The surface covered by the binder, a nanobody, lay mostly along the helices of bacterial ribosome hibernation promoting factor. There, aromatic side chains and small residues sat among numerous arginines and a few acidic groups.

Target sequence: MNIHIQARSFALTDSLREYIERRLRFALGWADDRLRQISVRLSDENGPRGGEDKRCRIQITLRGAPSVVIDDTEADLYVAIDRAADRAGRSVARRLERQRDYRQGPSPATTPADPITLSLR

Starting nanobody: EVQLLESGGGEVQPGGSLRLSCAASGFISSDTFLSWYRQAPGKQREWVSTILGGSITLYAESVKGRFTISRDNAKNTLYLQMSSLRAEDTAVYYCARTRGGGPYPLGDELGVWGQGTLVTVKP

Folding the sequences together gives this model.
Amino acid sequence: MNIHIQARSFALTDSLREYIERRLRFALGWADDRLRQISVRLSDENGPRGGEDKRCRIQITLRGAPSVVIDDTEADLYVAIDRAADRAGRSVARRLERQRDYRQGPSPATTPADPITLSLR
Amino acid sequence: EVQLLESGGGEVQPGGSLRLSCAASGFISSDTFLSWYRQAPGKQREWVSTILGGSITLYAESVKGRFTISRDNAKNTLYLQMSSLRAEDTAVYYCARTRGGGPYPLGDELGVWGQGTLVTVKP
């Protein structure tokens, strides 16, 4: 899994990097053979009165499918990371299921000579 | 609000089969991660299998080809069909609604868990 992390207005400490990588491996590790790259951008957004100003943007480049972009802004940076990662996992799943359904034309009903069972012996 | 209840555990001889069920009370979206984990005595809880969206299934390498995860959305139930059971499969099996899957560490904040069902494979 190739994860590139950039931070603006935050120190990208080893602890923060390890947290982001652990969280993304849990949310996206199941799709590793379909992932080309994961890009994470962290920033501190200037709200007029403060509050919800920690932003996590995750861009996921997929093999043979459109990229997924998630953008989450919260008062707490770890909450922004957690919610963005969760949404990323769900969005990648929906993208890959839609691609599979759309790309899968009518299966030839006559491929019984290509049975999976022959490869099990 | 979601509660998960496992059933179907028991004793079985090596090479035997069992089917575990996990009944959910409350709403579970069809596009959530539903997972099986297991914990052998004295070991940490380990990931077994995950199903997502009804068509995406994932298995730990140690169970590939022997275990099958499935889901019945109408019954709000998750299943684990286990075959070719081995002594090392002896564990308490937990179902969970999780925010991901795979062999990675999982904190309690990342899922809703059942109480577990014991599977014992006796020599």

All structures and outcomes here came from computational prediction, and none was tested by experiment. Residues are numbered sequentially along each chain, without an antibody scheme. Each step mutated the working design, meaning the best variant so far, and was compared with it.

## Step 1: Gly101Met

Gly101 sat in the binder's CDR3 and had no assignable contacts, since the starting design could not be placed reliably on the target. According to the prediction, the Gly101Met variant bound worse than the working design. Its placement was also uncertain, leaving no structural explanation, and glycine stayed.

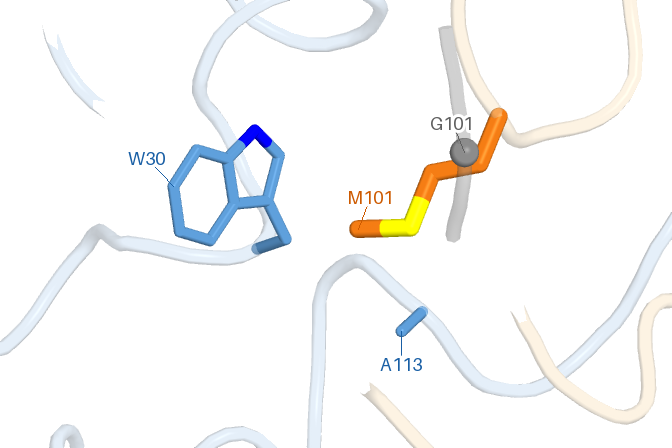
Gly101Met with the old binder laid onto the new pose, showing the old residue in gray, the new one in orange and target Trp30 and Ala113 in blue. Here and below, any dashes link polar atoms that lie close in one sampled model; some don't hold up in repeat predictions, and the text doesn't count them.

## Step 2: Ile56Tyr

Ile56, in CDR2, likewise had no dependable partner. The Ile56Tyr variant showed reduced predicted binding and was dropped. The larger aromatic side chain left the binding mode unresolved.

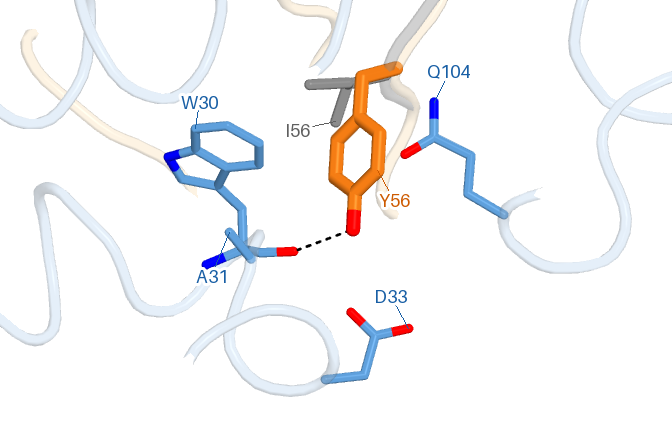
Ile56Tyr near target Trp30, Ala31, Asp33 and Gln104, with the old binder laid onto the new pose.

## Step 3: Phe33Val

This mutation replaced a CDR1 ring, whose contacts were still undefined, with a small branched side chain. Phe33Val was predicted to make the binder inferior to the working design. Again no trustworthy pose emerged to explain the result, and phenylalanine was retained.

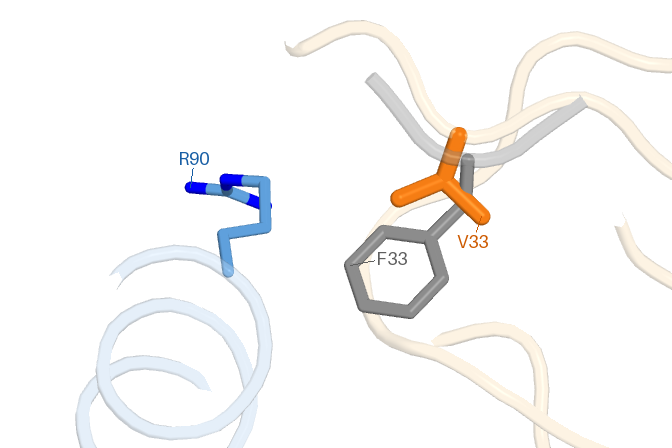
Phe33Val near target Arg90, with the old binder laid onto the new pose.

## Step 4: Gly101Ala

Gly101, still without defined contacts, received a methyl group. In the prediction, the Gly101Ala variant bound far better, and it became the working design. The nanobody now took a definite pose, with the backbone of Ala101 hydrogen-bonded to that of target Phe26. Glycine has the same backbone groups, so alanine probably helped by restricting the loop's flexibility without the bulk of methionine.

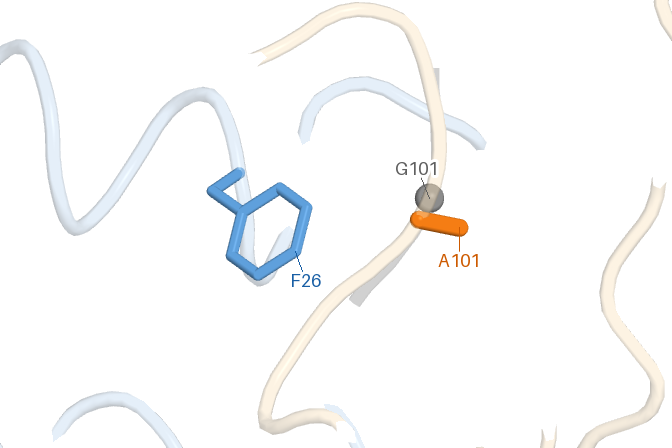
Gly101Ala beside target Phe26.

## Step 5: Tyr104Glu

Tyr104, in CDR3, rested against target Phe26. The Tyr104Glu variant showed weaker modelled binding and was set aside. The pose moved, and the glutamate lay against target Arg22 instead. Placing an acid near an arginine apparently did not repay the lost contact between aromatic rings.

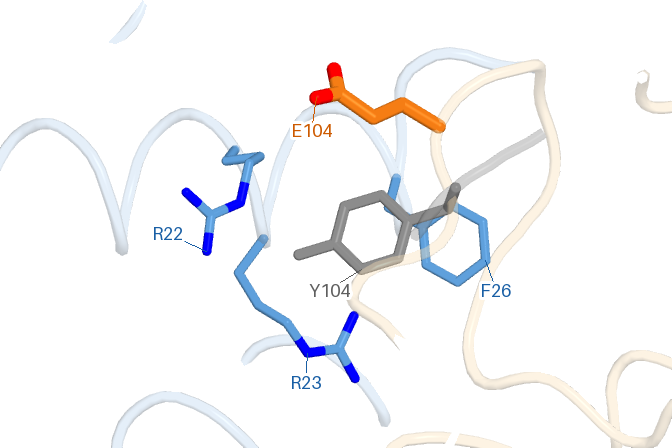
Tyr104Glu with target Arg22, Arg23 and Phe26.

## Step 6: Leu52Val

Leu52, in CDR2, contacted target Trp30 and Ala93. In computed binding, Leu52Val made the binder superior to the working design, and it was carried forward.

Valine kept only the Trp30 contact. As the binder repositioned, its Thr32 met target Arg90 and its Leu110 met Phe26. Binder Asp31 lost its salt bridges to Arg90 and Arg94, and binder Arg99 left Asp86. A hydrophobic side chain branched close to the backbone may have suited the space beside Trp30, though the wider rearrangement obscured the cause.

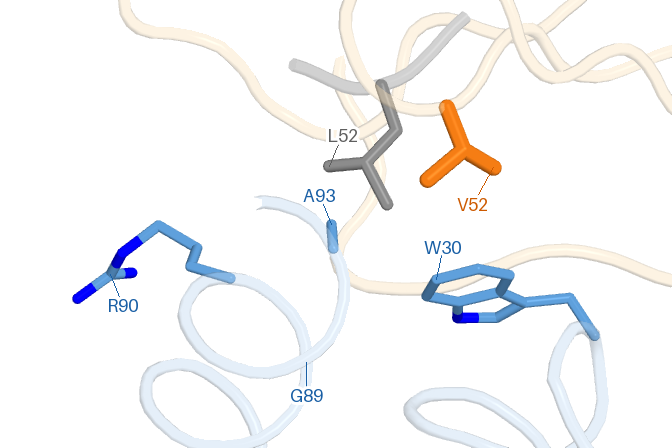
Leu52Val with target Trp30, Gly89, Arg90 and Ala93.

## Step 7: Val52Asn

Val52, which leaned on target Trp30, was exchanged for a polar residue of similar size. According to the prediction, the Val52Asn variant bound far worse, so valine stayed. The complex no longer had a reliable arrangement, plausibly because an amide is costly to bury against an aromatic surface without hydrogen-bond partners.

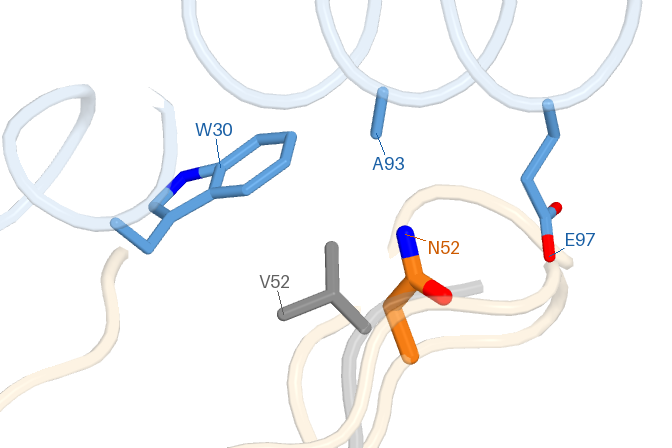
Val52Asn laid onto the earlier design's pose, with target Trp30, Ala93 and Glu97.

## Step 8: Gly102Ile

Gly102, in CDR3, only grazed target Phe26. The Gly102Ile variant showed sharply reduced predicted binding and was discarded. Isoleucine merely brushed target Arg25 and Phe26, while a changed pose brought binder Arg99 against Phe26 and into a salt bridge with Asp86. Those gains did not explain the decline; the loop may have needed a backbone shape that glycine adopts easily.

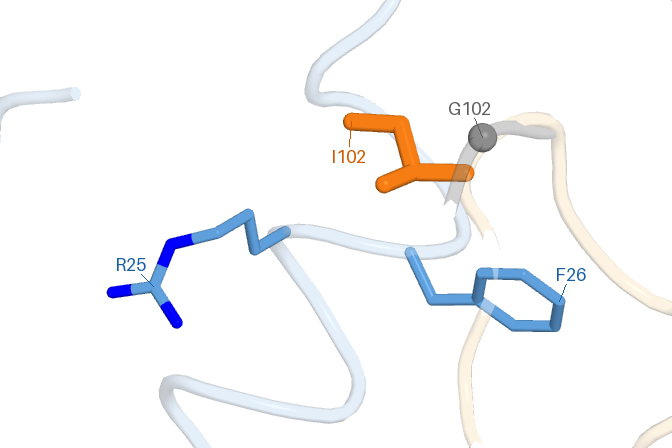
Gly102Ile beside target Arg25 and Phe26.

## Step 9: Arg99Tyr + Ala101Pro

In CDR3, Arg99 lay against target Arg23 and hydrogen-bonded to it through its own backbone, bringing like charges together. Ala101 held its backbone bond to target Phe26 and touched Trp30. Together, the mutations were expected to make the binder far inferior to the working design, and the pair was rejected.

No dependable pose remained. Proline lacks a backbone amide hydrogen and could have disrupted the pairing with Phe26, but this step could not separate the two mutations.

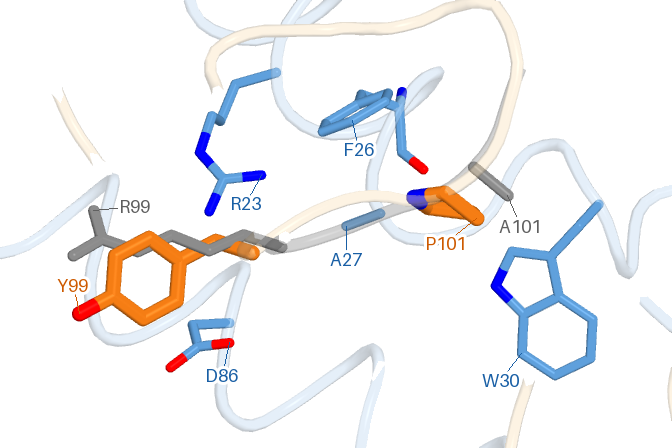
Arg99Tyr + Ala101Pro laid onto the earlier design's pose, with target Arg23, Phe26, Ala27, Trp30 and Asp86.

## Step 10: Phe33Trp

The binder's Phe33 now nestled against target Trp30 and Gly89. As modelled, the Phe33Trp variant bound much worse than the working design and was not kept. Its position on the target became uncertain. A helix glycine leaves a shallow hollow, which may have fitted a phenyl ring but not the larger indole.

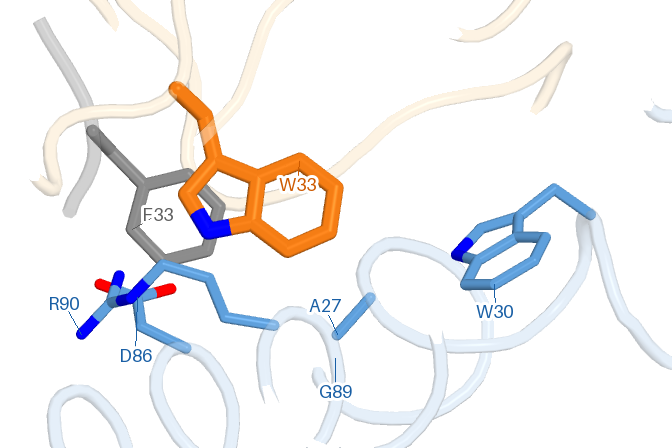
Phe33Trp with target Ala27, Trp30, Asp86, Gly89 and Arg90.

## Step 11: Val52Ile

Val52, in contact with target Trp30, was lengthened by one carbon. The Val52Ile variant showed essentially unchanged predicted binding, and the working design kept valine.

Isoleucine reached both Trp30 and Ala93. In the adjusted pose, binder Asp31 lay against target Arg90 and Arg94 and formed a salt bridge with the former, while binder Thr32 left Arg90. Valine and isoleucine are both nonpolar and beta-branched, a combination that leucine and asparagine lack and that seemed to matter more than reaching Ala93.

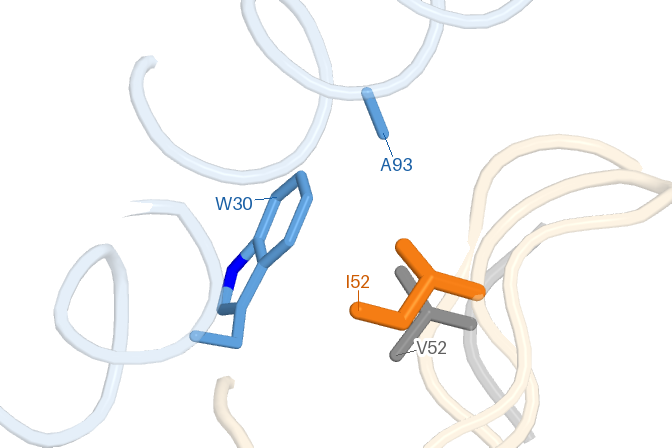
Val52Ile beside target Trp30 and Ala93.

## Step 12: Gly100Ala

Gly100, in CDR3, made only glancing contact with target Phe26 and Ala27. In predicted binding, Gly100Ala left the binder far inferior to the working design, so glycine remained. The variant could not be placed with confidence. Even a methyl group may have crowded the target helix or disfavored the loop's conformation.

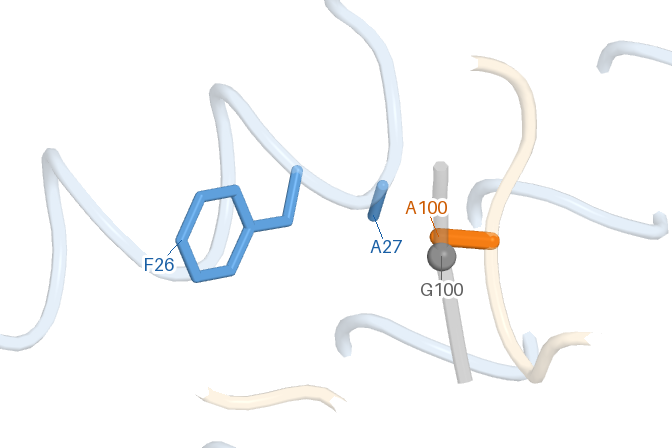
Gly100Ala beside target Phe26 and Ala27.

## Step 13: Gly100Ser

The same glycine, skimming target Phe26 and Ala27, was given a small polar side chain. According to the prediction, the Gly100Ser variant bound far worse, and it too was dropped.

Serine pressed against Phe26 and hydrogen-bonded to its backbone, but the binder moved. Its Asp31 reached target Arg94 and its Arg99 paired with Asp86. Meanwhile, its Thr32 left Arg90, and the backbones of its Ser55 and Arg99 lost their bonds to Glu97 and Arg23, respectively. Taken with alanine, this suggested that position 100 had little tolerance for a side chain, even one that added a hydrogen bond.

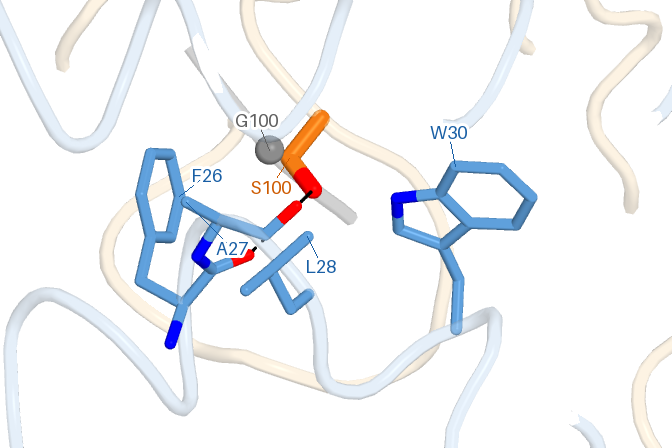
Gly100Ser with target Phe26, Ala27, Leu28 and Trp30.

## Step 14: Thr32Ala + Arg99Tyr

Thr32, in CDR1, touched target Arg90, while binder Arg99 still lay against the like-charged Arg23 and bonded to it through the backbone. The double variant showed improved computed binding and became the working design.

Ala32 scarcely reached Arg90, and Tyr99 settled against target Asp86. With the shift in pose, binder Asp31 contacted Arg90 and Arg94 and regained its salt bridge to Arg90. Binder Gly54 lost its backbone bond to Glu97, and Leu110 left Phe26. Removing a positive charge near an arginine-rich surface may have helped, as may making room near Arg90, but neither mutation was tried alone. Tyrosine's acceptance here made proline the likelier problem in step 9.

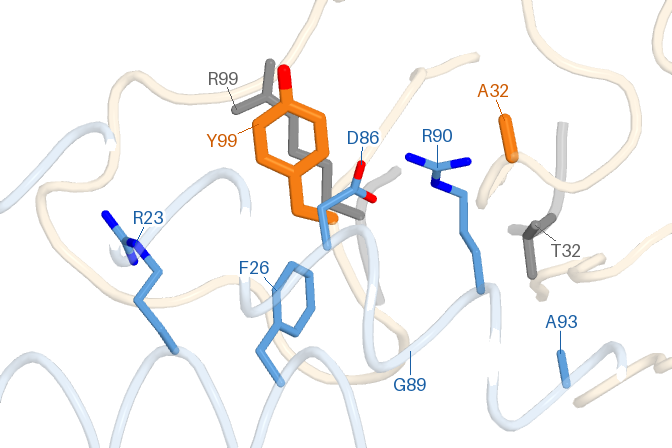
Thr32Ala + Arg99Tyr with target Arg23, Phe26, Asp86, Gly89, Arg90 and Ala93.

## Step 15: Arg97Tyr + Ala101Val

The binder's Arg97, in CDR3, formed a salt bridge with target Asp86 while lying near the like-charged Arg90. Ala101 bonded to the backbone of target Phe26 and touched Trp30. The pair was predicted to make the binder greatly inferior to the working design and was not adopted.

Tyr97 found no lasting partner, whereas Val101 preserved alanine's interactions. The pose changed, giving binder Asp31 a salt bridge to Arg94 but separating binder Phe33, Val52 and Pro105 from target Ala27, Ala93 and Arg22, respectively. The lost bridge to Asp86, the added bulk at 101, or both could have been responsible.

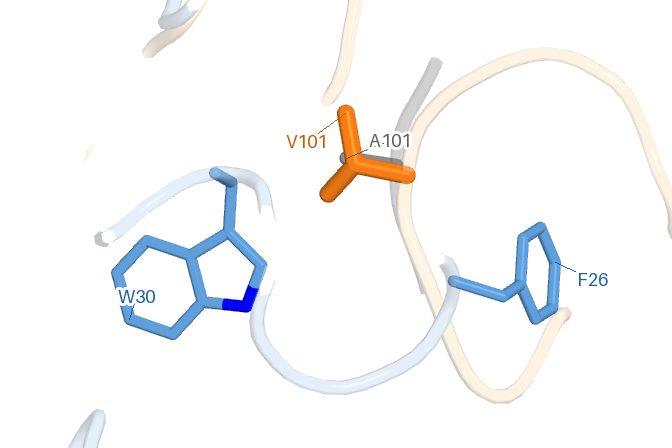
Ala101Val near target Phe26 and Trp30, with the old binder laid onto the new pose.

## Step 16: Ala101Ile

Ala101, still bonded to target Phe26 and resting on Trp30, was next mutated alone. In the model, the Ala101Ile variant bound far worse, and alanine stayed. The binder lost its well-defined pose. As with methionine, a large side chain probably did not fit where the two backbones approached each other.

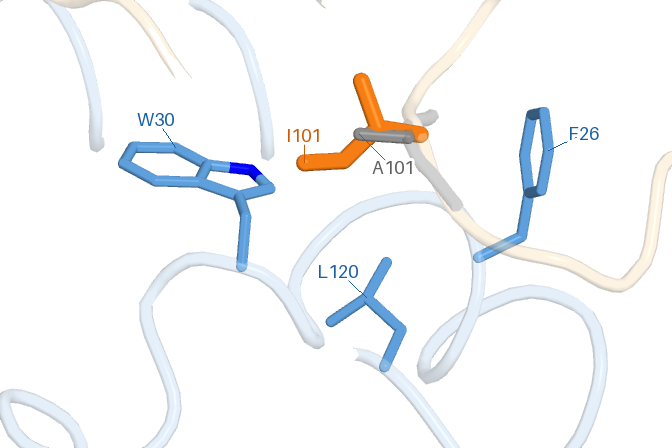
Ala101Ile with target Phe26, Trp30 and Leu120.

## Step 17: Pro105Ile

Pro105, in CDR3, sat against target Arg22 and Phe26. The Pro105Ile variant showed reduced predicted binding, so proline was kept. Isoleucine made no consistent contact, binder Phe33 left target Ala27, and target Arg23 lost both its salt bridge to Asp108 and its contact with Leu110. Proline's rigid ring had likely helped to position the rest of the loop.

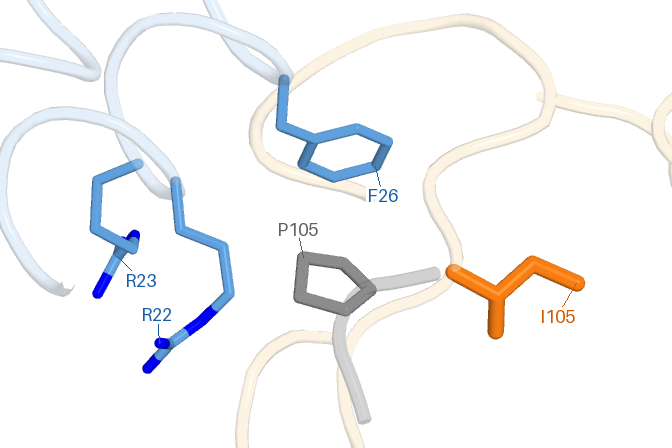
Pro105Ile with target Arg22, Arg23 and Phe26.

## The resulting design

The best design came from step 14 and carried Thr32Ala + Leu52Val + Arg99Tyr + Gly101Ala. It was predicted to bind far better than the start, with a confidently modelled interface.

Final sequence: EVQLLESGGGEVQPGGSLRLSCAASGFISSDAFLSWYRQAPGKQREWVSTIVGGSITLYAESVKGRFTISRDNAKNTLYLQMSSLRAEDTAVYYCARTYGAGPYPLGDELGVWGQGTLVTVKP

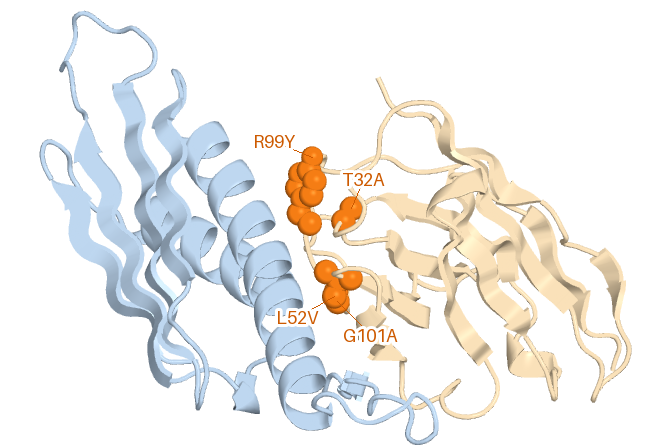
The whole final complex, with the target in pale blue, the binder in pale orange and the side chains that differ from the start as orange spheres.

## What the predictions favored

The predictions favored closely fitted nonpolar contacts around target Phe26 and Trp30. On the binder, that meant Tyr104 and Pro105 against Phe26, with phenylalanine at 33 and valine or isoleucine at 52 against Trp30. The CDR3 stretch beside Phe26 did best with glycines at 100 and 102 and alanine at 101, which made the backbone hydrogen bond.

Complementary charges surrounded this core: binder Asp31, Arg97 and Asp108 paired with target Arg90, Asp86 and Arg23, respectively. Binder Ser55 also hydrogen-bonded to target Glu97 and Arg100, although none of these polar contacts was tested in isolation. Ala32 and Tyr99 were favored as a pair.

The predictions disfavored alanine or serine at 100, bulk at 101 or 102, valine or tryptophan at 33, a polar amide at 52, and the replacements tried for the rings at 104 and 105. Small residues deserved particular care, because some that hardly touched the target were among the costliest to replace.